The target was a bacterial YgiT-type zinc finger domain-containing protein, possibly represented here by just one domain. Its binding site combined an N-terminal loop, strands bearing acidic and hydrophobic side chains, and part of a helix. The binder was a nanobody.

Target sequence: MKCIVCNHGHTQPGTMTATLERADTTIVVKEVPADVCDNCGEEYLSQAISAQLLKQAEEAVKAGIQVDVRKYKSAA

Starting nanobody: QVQLVESGGGLVQAGGSLRLSCAASGSSVGDHIMGWYRQAPGKQRELVAAIKPDGSTDYADSVKGRFTISRDNAKNTVYLQMNSLKPGDTAVYYCNLVEREDKFNVLYWGQGTQVTVSS

This is the structural model for those sequences.
């Protein structure tokens, strides 16, 4: 799919590392499914995957976690 | 929850015009890259037009001079004015919103609206 940011490259299936900071909590989620532009490197997540990341960040805040590093897990 | 709803598709004769609308909720169209993609049967989804927060626009070569993307921030709506339509423009047209989160982008899509151009 043509990259909407640079209008030159095309997105390719890949993974990325997402860092989410909320209040005093930082989580780093590795191996997140993403489409990555082969020209400019912009990383694109689906709304479903993004919702999972935000849910994990909210849960970490409620649990009092300060820093955690984890791998992405898809919902069932 | 970001939601995008396309409208304005239909059947039109070659040489005709249509205006597509994309009403957004849960996010402001003026703060994000907004785009229109299209997908014809048996083909991959292709970028048609994009509008950025600074107002700059980009178009696929196949539609330059015929299509115009615009937005109305007060109505939180993005438009695609399609003039001089050709049978090759027949496709499902999808509205797209790119939300920037820290270092990555999140893509939101509408369900699409069918445009059919008869010869």
């Amino acid at each position: 799919m043509k990259c909407i940011v640079c209008n030159h490259g095309h997105t390719q299936p890949g993974t990325m590392t997402a860092t989410l900071e909320r209040a005093d909590t930082t989580i780093v989620v590795k191996e997140v499914p993403a489409d990555v532009c082969d020209n400019c490197g912009e990383e694109y997540l689906s709304q479903a995957i993004s919702a999972q990341l935000l849910k994990q960040a909210e849960e970490a805040v409620k649990a009092g976690i300060q820093v955690d590093v984890r791998k992405y897990k898809s919902a069932a | 929850q970001v939601q995008l709803v396309e409208s304005g598709g239909g059947l039109v004769q070659a040489g005709g015009s249509l205006r597509l609308s994309c009403a957004a909720s849960g996010s402001s169209v003026g703060d994000h890259i907004m785009g229109w993609y299209r997908q014809a049967p048996g083909k991959q989804r292709e970028l048609v037009a994009a509008i950025k927060p600074d107002g700059s626009t980009d178009y696929a070569d196949s539609v330059k001079g015929r299509f115009t993307i615009s937005r109305d921030n007060a109505k939180n709506t993005v438009y695609l004015q399609m003039n001089s339509l050709k049978p090759g423009d027949t496709a499902v047209y999808y509205c797209n919103l790119v939300e920037r989160e820290d270092k990555f982008n999140v893509l939101y899509w509408g369900q699409g609206t069918q445009v059919t151009v008869s010869s």

All structures and binding outcomes described here were computed, and none was measured. Residues are numbered sequentially along each chain, not by an antibody scheme.

In the starting model, the binder's Ile33, Tyr37, Leu47, Ala50 and Val98 surrounded target Ile4. Its third complementarity-determining region (CDR3) ran alongside a target strand, making backbone hydrogen bonds with Glu43 and Leu45 of that strand. Each round made one or two replacements in the running best.

## Round 1: Val98Ala

The predicted effect of Val98Ala was weaker binding, and the starting design was kept. Valine at this CDR3 position rested against target Ile4, which alanine only grazed. The smaller side chain probably left that hydrophobic residue less well covered.

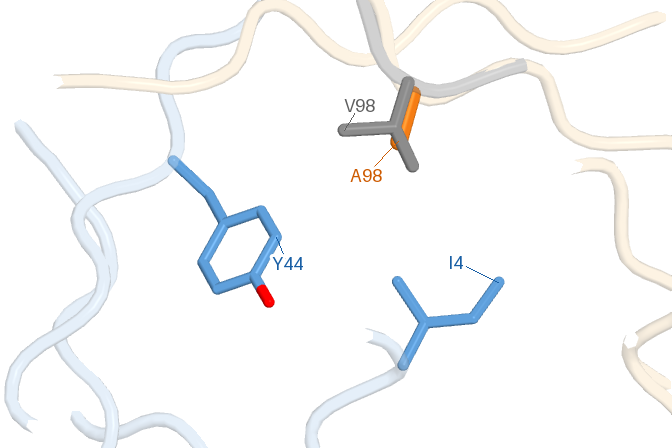
Val98Ala near target Ile4 and Tyr44, with the old side chain in gray, the new one in orange and target residues in blue. In every panel, a dashed line is a polar contact in that particular model; the text goes by what most predictions agree on, which may be fewer bonds.

## Round 2: Lys103Glu/Tyr108Asp

The computed binding call for Lys103Glu/Tyr108Asp was a large loss, and the pair was dropped. In CDR3, Lys103 had brushed target Glu43 and Tyr108 had lain against target Gln47. The variant could not be placed reliably on the target. Two added carboxylates may have been repelled by the acidic strand, but neither replacement was tested alone.

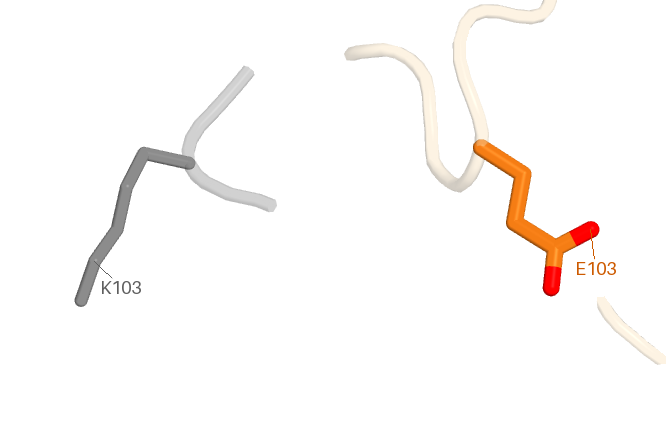
Lys103Glu, with the variant laid onto the earlier design's pose and no target residue near enough to draw.

## Round 3: Asp102Ile

The Asp102Ile variant showed reduced predicted binding and was set aside. Neither side chain at this CDR3 position made a lasting contact with the target. Binder Tyr37 lost its hydrogen bond to the backbone of target Lys2, but nothing local explained the result.

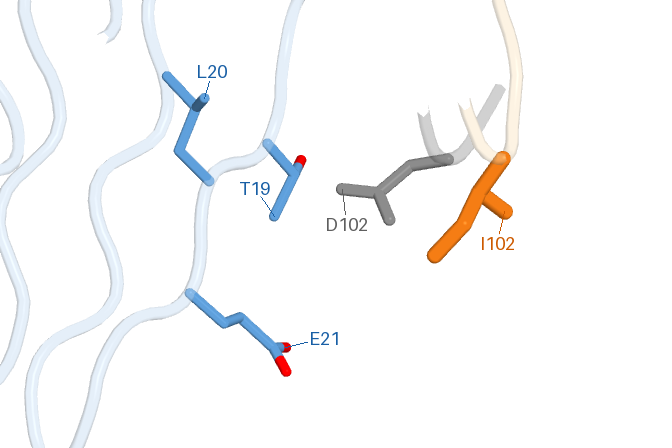
Asp102Ile with target Thr19, Leu20 and Glu21.

## Round 4: Asp58Tyr/Lys103His

For Asp58Tyr/Lys103His, binding was expected to rise, and both replacements entered the running best. In CDR2, Tyr58 preserved the aspartate's contact with target Asn7 and added a hydrogen bond to target Lys2. In CDR3, His103 exchanged the lysine's marginal contact with target Glu43 for a hydrogen bond to the backbone of target Thr19. Either new bond, or both, could have contributed.

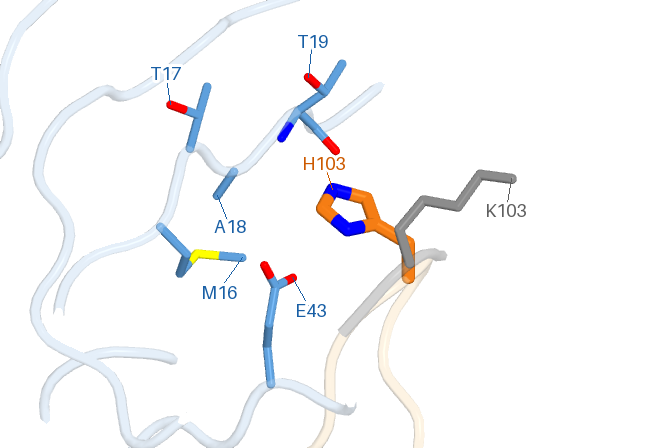
Lys103His with target Met16, Thr17, Ala18, Thr19 and Glu43.

## Round 5: Tyr58His

Introduced into the running best, Tyr58His produced a loss in modelled binding, so tyrosine stayed. Histidine still met target Asn7 but made no hydrogen bond to target Lys2. The longer reach of the phenolic hydroxyl therefore appeared useful here.

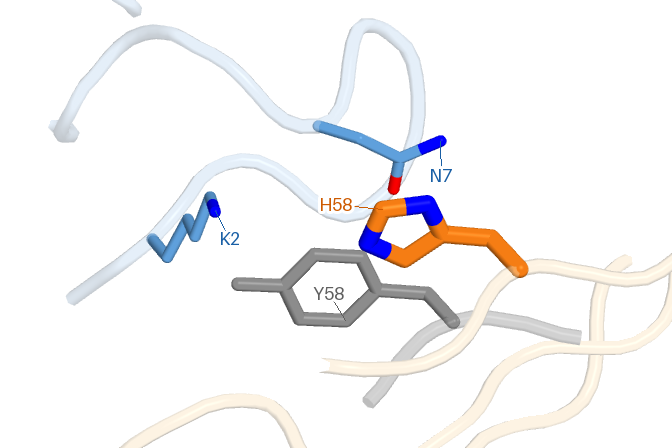
Tyr58His with target Lys2 and Asn7.

## Round 6: Asn105Arg/Tyr108Leu

The Asn105Arg/Tyr108Leu variant was predicted to engage the target less strongly than the running best did, and was discarded. Leu108 retained the contact with target Gln47. Also in CDR3, Arg105 formed a salt bridge with target Glu42 where asparagine had made a hydrogen bond, but binder Arg100 lost its own bridge to that glutamate. Binder Tyr37 and Tyr58 also lost their hydrogen bonds to target Lys2. The two arginines may have competed for one carboxylate, although the leucine's share was unknown.

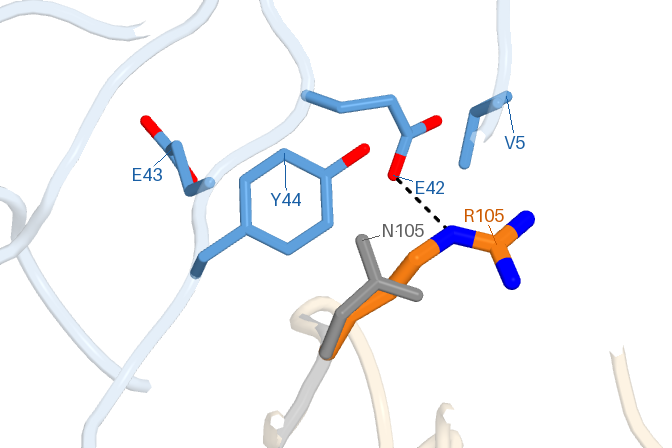
Asn105Arg with target Val5, Glu42, Glu43 and Tyr44.

## Round 7: Leu107Asn

The expected effect of Leu107Asn was much stronger binding, and it was carried forward. Like leucine, asparagine at this CDR3 position lay against target Tyr44 and paired its backbone with target Leu45. Framework Arg45 of the binder gained contact with target Met1, while binder Tyr37 and Val98 drew away from target Ile4. A polar amide may have let the interface settle differently, but these shifts did not account for so large a gain.

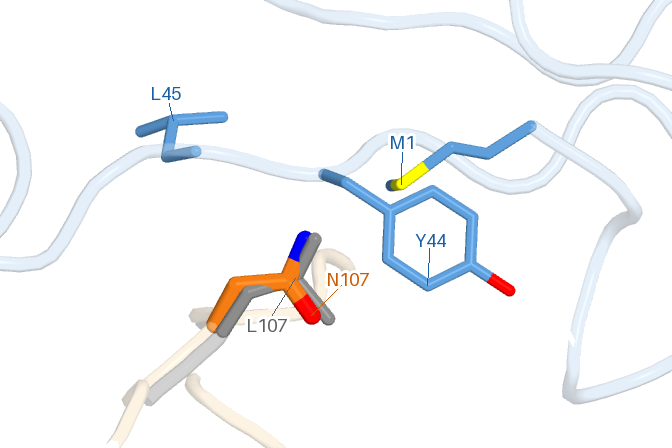
Leu107Asn with target Met1, Tyr44 and Leu45.

## Round 8: Asn105Tyr

The predicted binding call for Asn105Tyr was essentially no change, and asparagine was retained. Tyrosine gave up the hydrogen bond to target Glu42 but kept the backbone pairing, with its ring against target Val5, Glu42 and Tyr44. Binder Tyr37 and Val98 also returned to target Ile4. The extra packing plausibly offset the lost polar interactions.

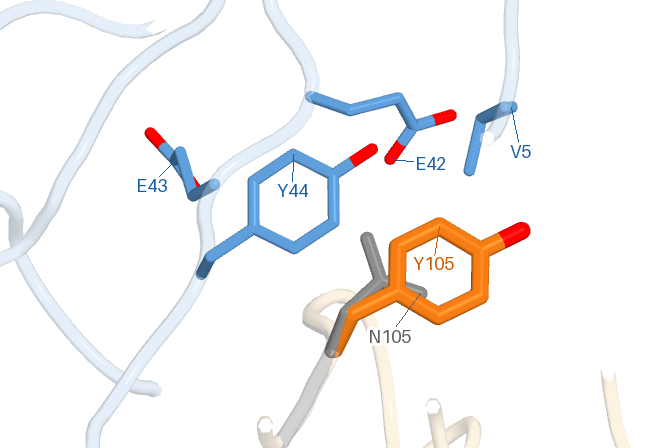
Asn105Tyr with target Val5, Glu42, Glu43 and Tyr44.

## Round 9: Glu101Tyr

The Glu101Tyr variant showed sharply reduced computed binding and was not kept. In the running best, CDR3 Glu101 formed a salt bridge with target Arg22 and leaned on target Leu54, whereas tyrosine found no stable partner. Binder Asp102 also lost its bonds to target Glu21 and Arg22, and His103 its bond to target Thr19. The glutamate seemed to anchor this whole stretch of the loop.

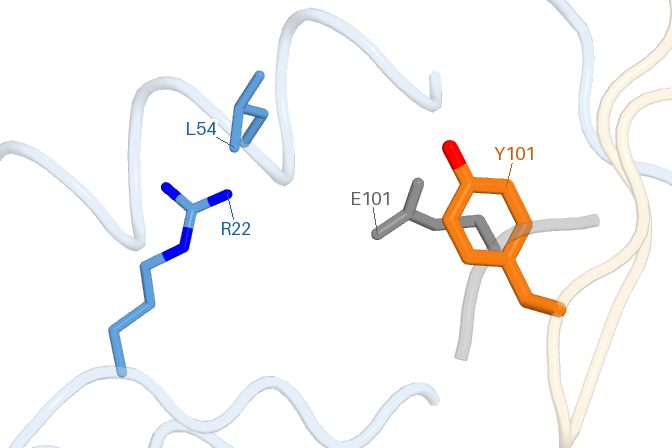
Glu101Tyr with target Arg22 and Leu54.

## Round 10: Asn105Ser

For Asn105Ser, binding was expected to fall steeply, and the running best stood. Serine preserved the hydrogen bond to target Glu42 and the backbone pairing, though not the asparagine's additional bond to the backbone of target Glu43. Binder Glu101 let go of target Arg22 and Leu54, and Asp102 of target Glu21, suggesting that a small local change had unsettled the loop.

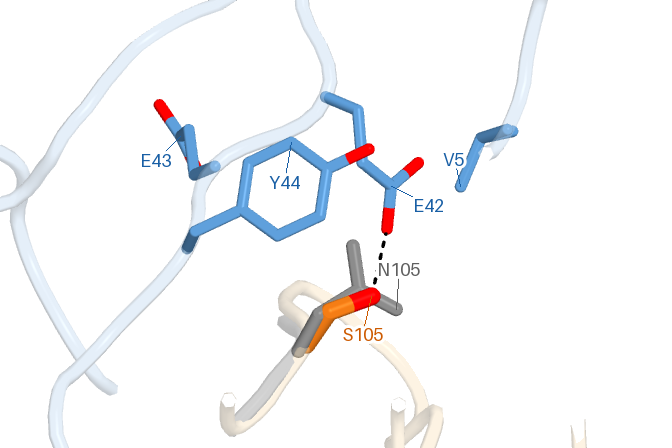
Asn105Ser with target Val5, Glu42, Glu43 and Tyr44.

## Round 11: Lys52Tyr/Val98Ala

Introduced together, Lys52Tyr/Val98Ala produced a large predicted loss in binding, and neither was adopted. In CDR2, Lys52 had hydrogen-bonded to the backbone of target Val5; tyrosine bonded to that of Ile4 instead. Ala98 lacked the valine's faint contact with target Tyr44, and binder Asp102 and His103 lost their bonds to the target backbone. Since Val98Ala had already been unfavorable in an earlier design, the loss could not be assigned to tyrosine alone.

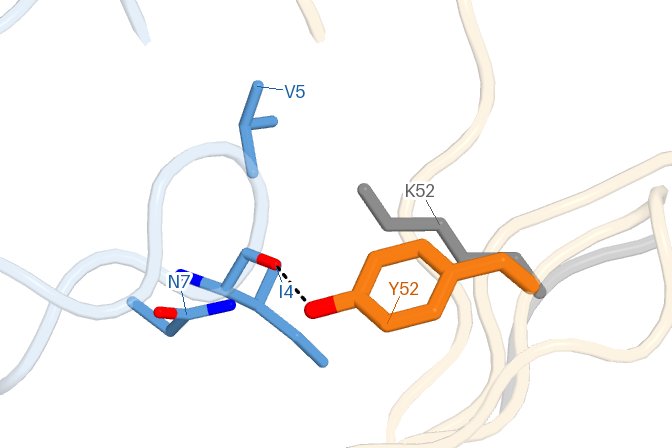
Lys52Tyr with target Ile4, Val5 and Asn7.

## Round 12: Ser28Ile/Asn105Tyr

The Ser28Ile/Asn105Tyr variant was modelled to engage the target about as strongly as the running best did, and did not displace it. Position 28 in CDR1 made no persistent contact with either side chain. Tyr105 again traded hydrogen bonding for packing against target Val5, Glu42 and Tyr44. The agreement with round 8 implied that the isoleucine mattered little.

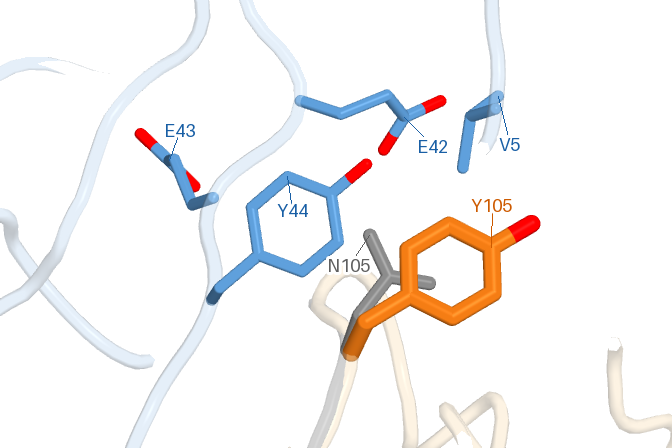
Asn105Tyr with target Val5, Glu42, Glu43 and Tyr44.

## Round 13: Glu101Asp/Asp102Lys

The predicted effect of Glu101Asp/Asp102Lys was much weaker binding, and the pair was rejected. Both original acids had formed salt bridges with target Arg22. Neither new residue held on to the target, and binder His103 detached from target Thr19. Aspartate may have been too short at 101, and lysine at 102 may have been repelled by the arginine; the round did not separate these possibilities.

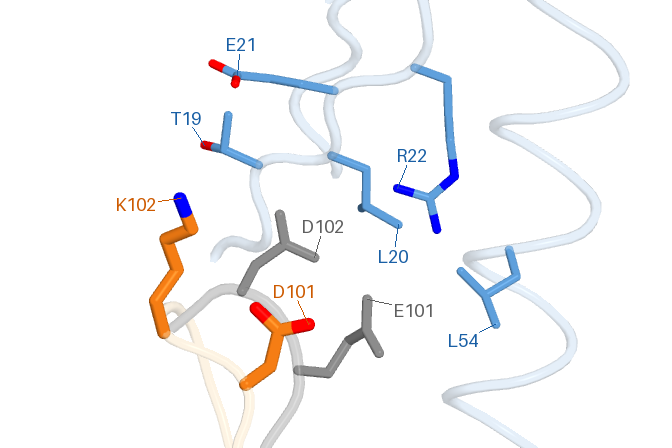
Glu101Asp/Asp102Lys with target Thr19, Leu20, Glu21, Arg22 and Leu54.

## Round 14: Arg100Lys/Val106Leu

The computed binding call for Arg100Lys/Val106Leu was a large loss, leaving the running best unchanged. Lys100 maintained the salt bridge with target Glu42, while Leu106 kept the valine's contact with target Ser50 but lost Gln47. Binder Asp102 and His103 again lost their bonds to the target backbone. Although both replacements conserved chemical character, one or both apparently altered the fit of CDR3.

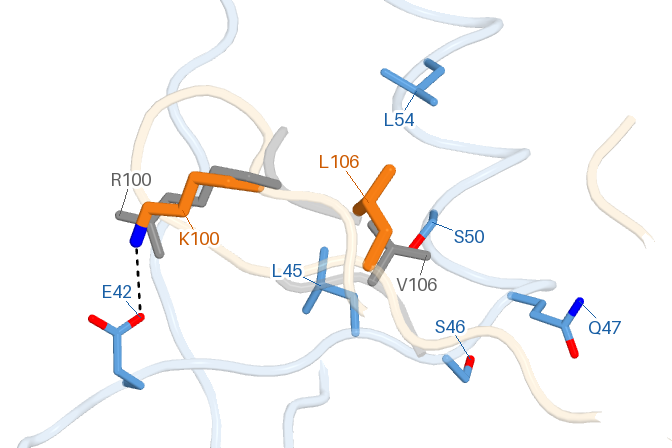
Arg100Lys/Val106Leu with target Glu42, Leu45, Ser46, Gln47, Ser50 and Leu54.

## Round 15: Gly30Arg

The Gly30Arg variant showed roughly unchanged predicted binding and was not taken forward. Neither glycine nor arginine at this CDR1 position touched the target consistently. An added positive charge seemed to offer little without a partner.

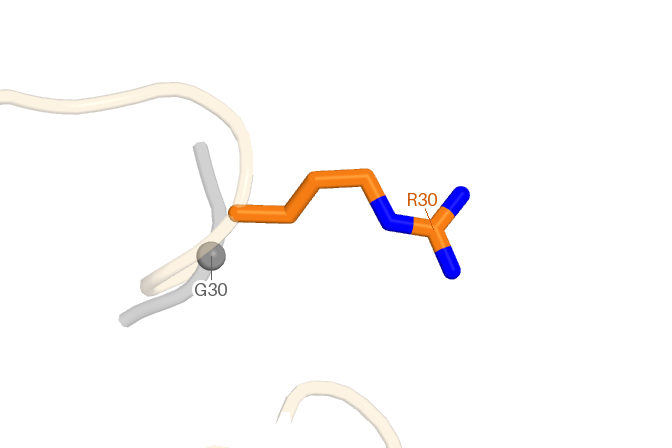
Gly30Arg, with no target residue near enough to draw.

## Round 16: Val98Ala

For Val98Ala, now tested alone in the current running best, binding was expected to fall, and valine stayed. Valine only skimmed target Ile4 and Tyr44, and alanine only Ile4. Yet binder Glu101 lost target Arg22 and Leu54, and Asp102 its bond to target Glu21. Beyond any direct packing, valine may have supported the shape of CDR3 from its base.

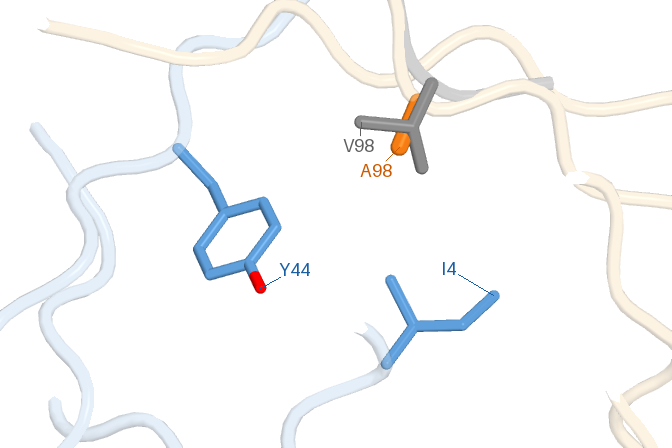
Val98Ala with target Ile4 and Tyr44.

## Round 17: Asn105Lys

Introduced into the running best, Asn105Lys produced a large loss in modelled binding and was dropped. Lysine replaced the hydrogen bond to target Glu42 with a salt bridge, while binder Arg100 lost its bridge and His103 its bond to target Thr19. As in round 6, a cation at 105 appeared to take over a partner that was already engaged.

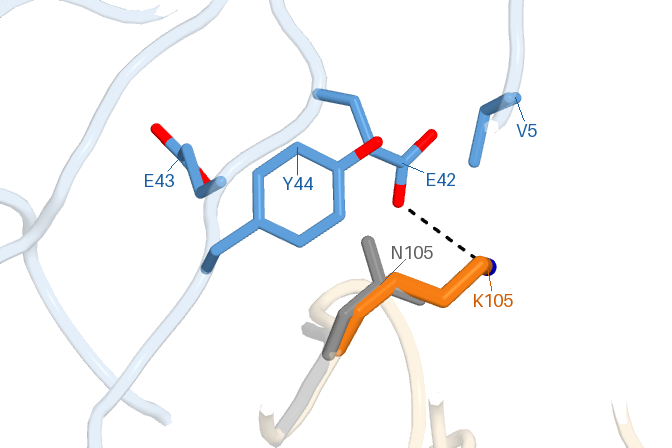
Asn105Lys with target Val5, Glu42, Glu43 and Tyr44.

## Round 18: His103Gln/Asn105Gln

The His103Gln/Asn105Gln variant was predicted to engage the target far less strongly than the running best did, and was discarded. The glutamines preserved the hydrogen bonds to target Thr19 and Glu42, respectively. However, Gln105 lacked the asparagine's additional bond to target Glu43, and binder Glu101 and Asp102 lost the same contacts as in round 10. Either replacement could have shifted the loop.

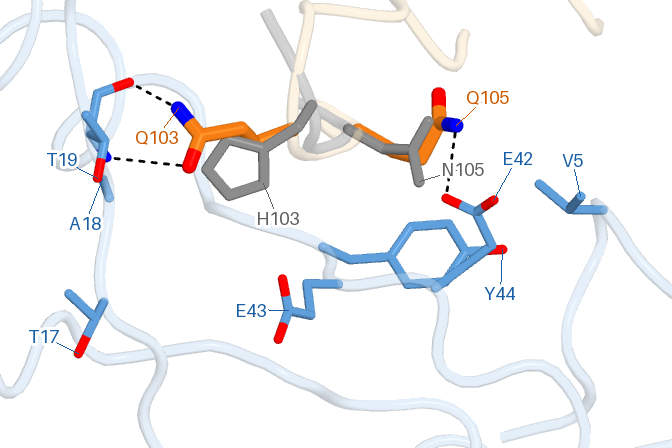
His103Gln/Asn105Gln with target Val5, Thr17, Ala18, Thr19, Glu42, Glu43 and Tyr44.

## The resulting design

The best design overall carried Asp58Tyr/Lys103His/Leu107Asn. Its predicted binding was far stronger than that of the starting nanobody, and its interface was modelled with confidence.

Final nanobody: QVQLVESGGGLVQAGGSLRLSCAASGSSVGDHIMGWYRQAPGKQRELVAAIKPDGSTYYADSVKGRFTISRDNAKNTVYLQMNSLKPGDTAVYYCNLVEREDHFNVNYWGQGTQVTVSS

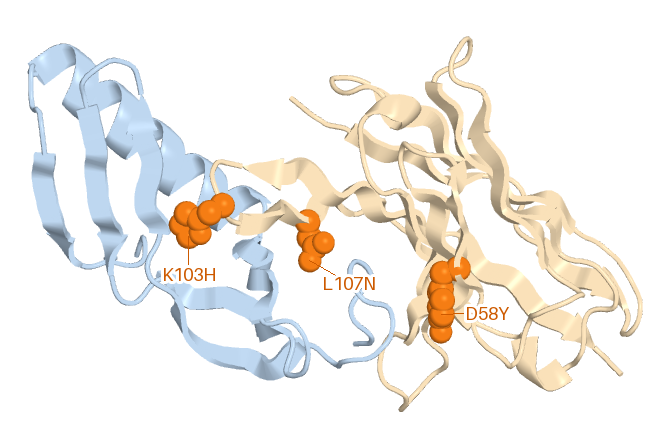
The whole final complex, with the target in pale blue, the binder in pale orange and the side chains that differ from the start as orange spheres.

## What the target wanted

The predictions favored a CDR3 that paired its backbone with target Glu43 and Leu45 through positions 105 and 107. Asparagine was much preferred to leucine at 107, and asparagine or tyrosine served at 105. Around this pairing, the favored binder placed Arg100 against target Glu42, the acids Glu101 and Asp102 against target Arg22, and a hydrogen-bonding His103 against target Thr19. Its Phe104, never varied, covered target Met16, Ala18, Leu20 and Leu45, while Val106 and Tyr108 met the helix.

At the target's N-terminal loop, the favored binder surrounded target Ile4 with hydrophobic Ile33, Leu47 and Ala50, and target Met1 with Tyr37, Arg45 and Trp109, although none of these was varied. Tyr58 and Lys52 supplied hydrogen bonds, and valine was preferred to alanine at 98.

The predictions argued against serine or a positive charge at binder position 105, histidine at 58, and loss of the glutamate at 101. Lys103Glu/Tyr108Asp, Lys52Tyr/Val98Ala, Arg100Lys/Val106Leu and His103Gln/Asn105Gln were disfavored as pairs, while the CDR1 replacements offered no evident benefit. Many of the largest predicted losses coincided with loosening of binder residues 101 to 103, even when the replaced position kept its main contacts.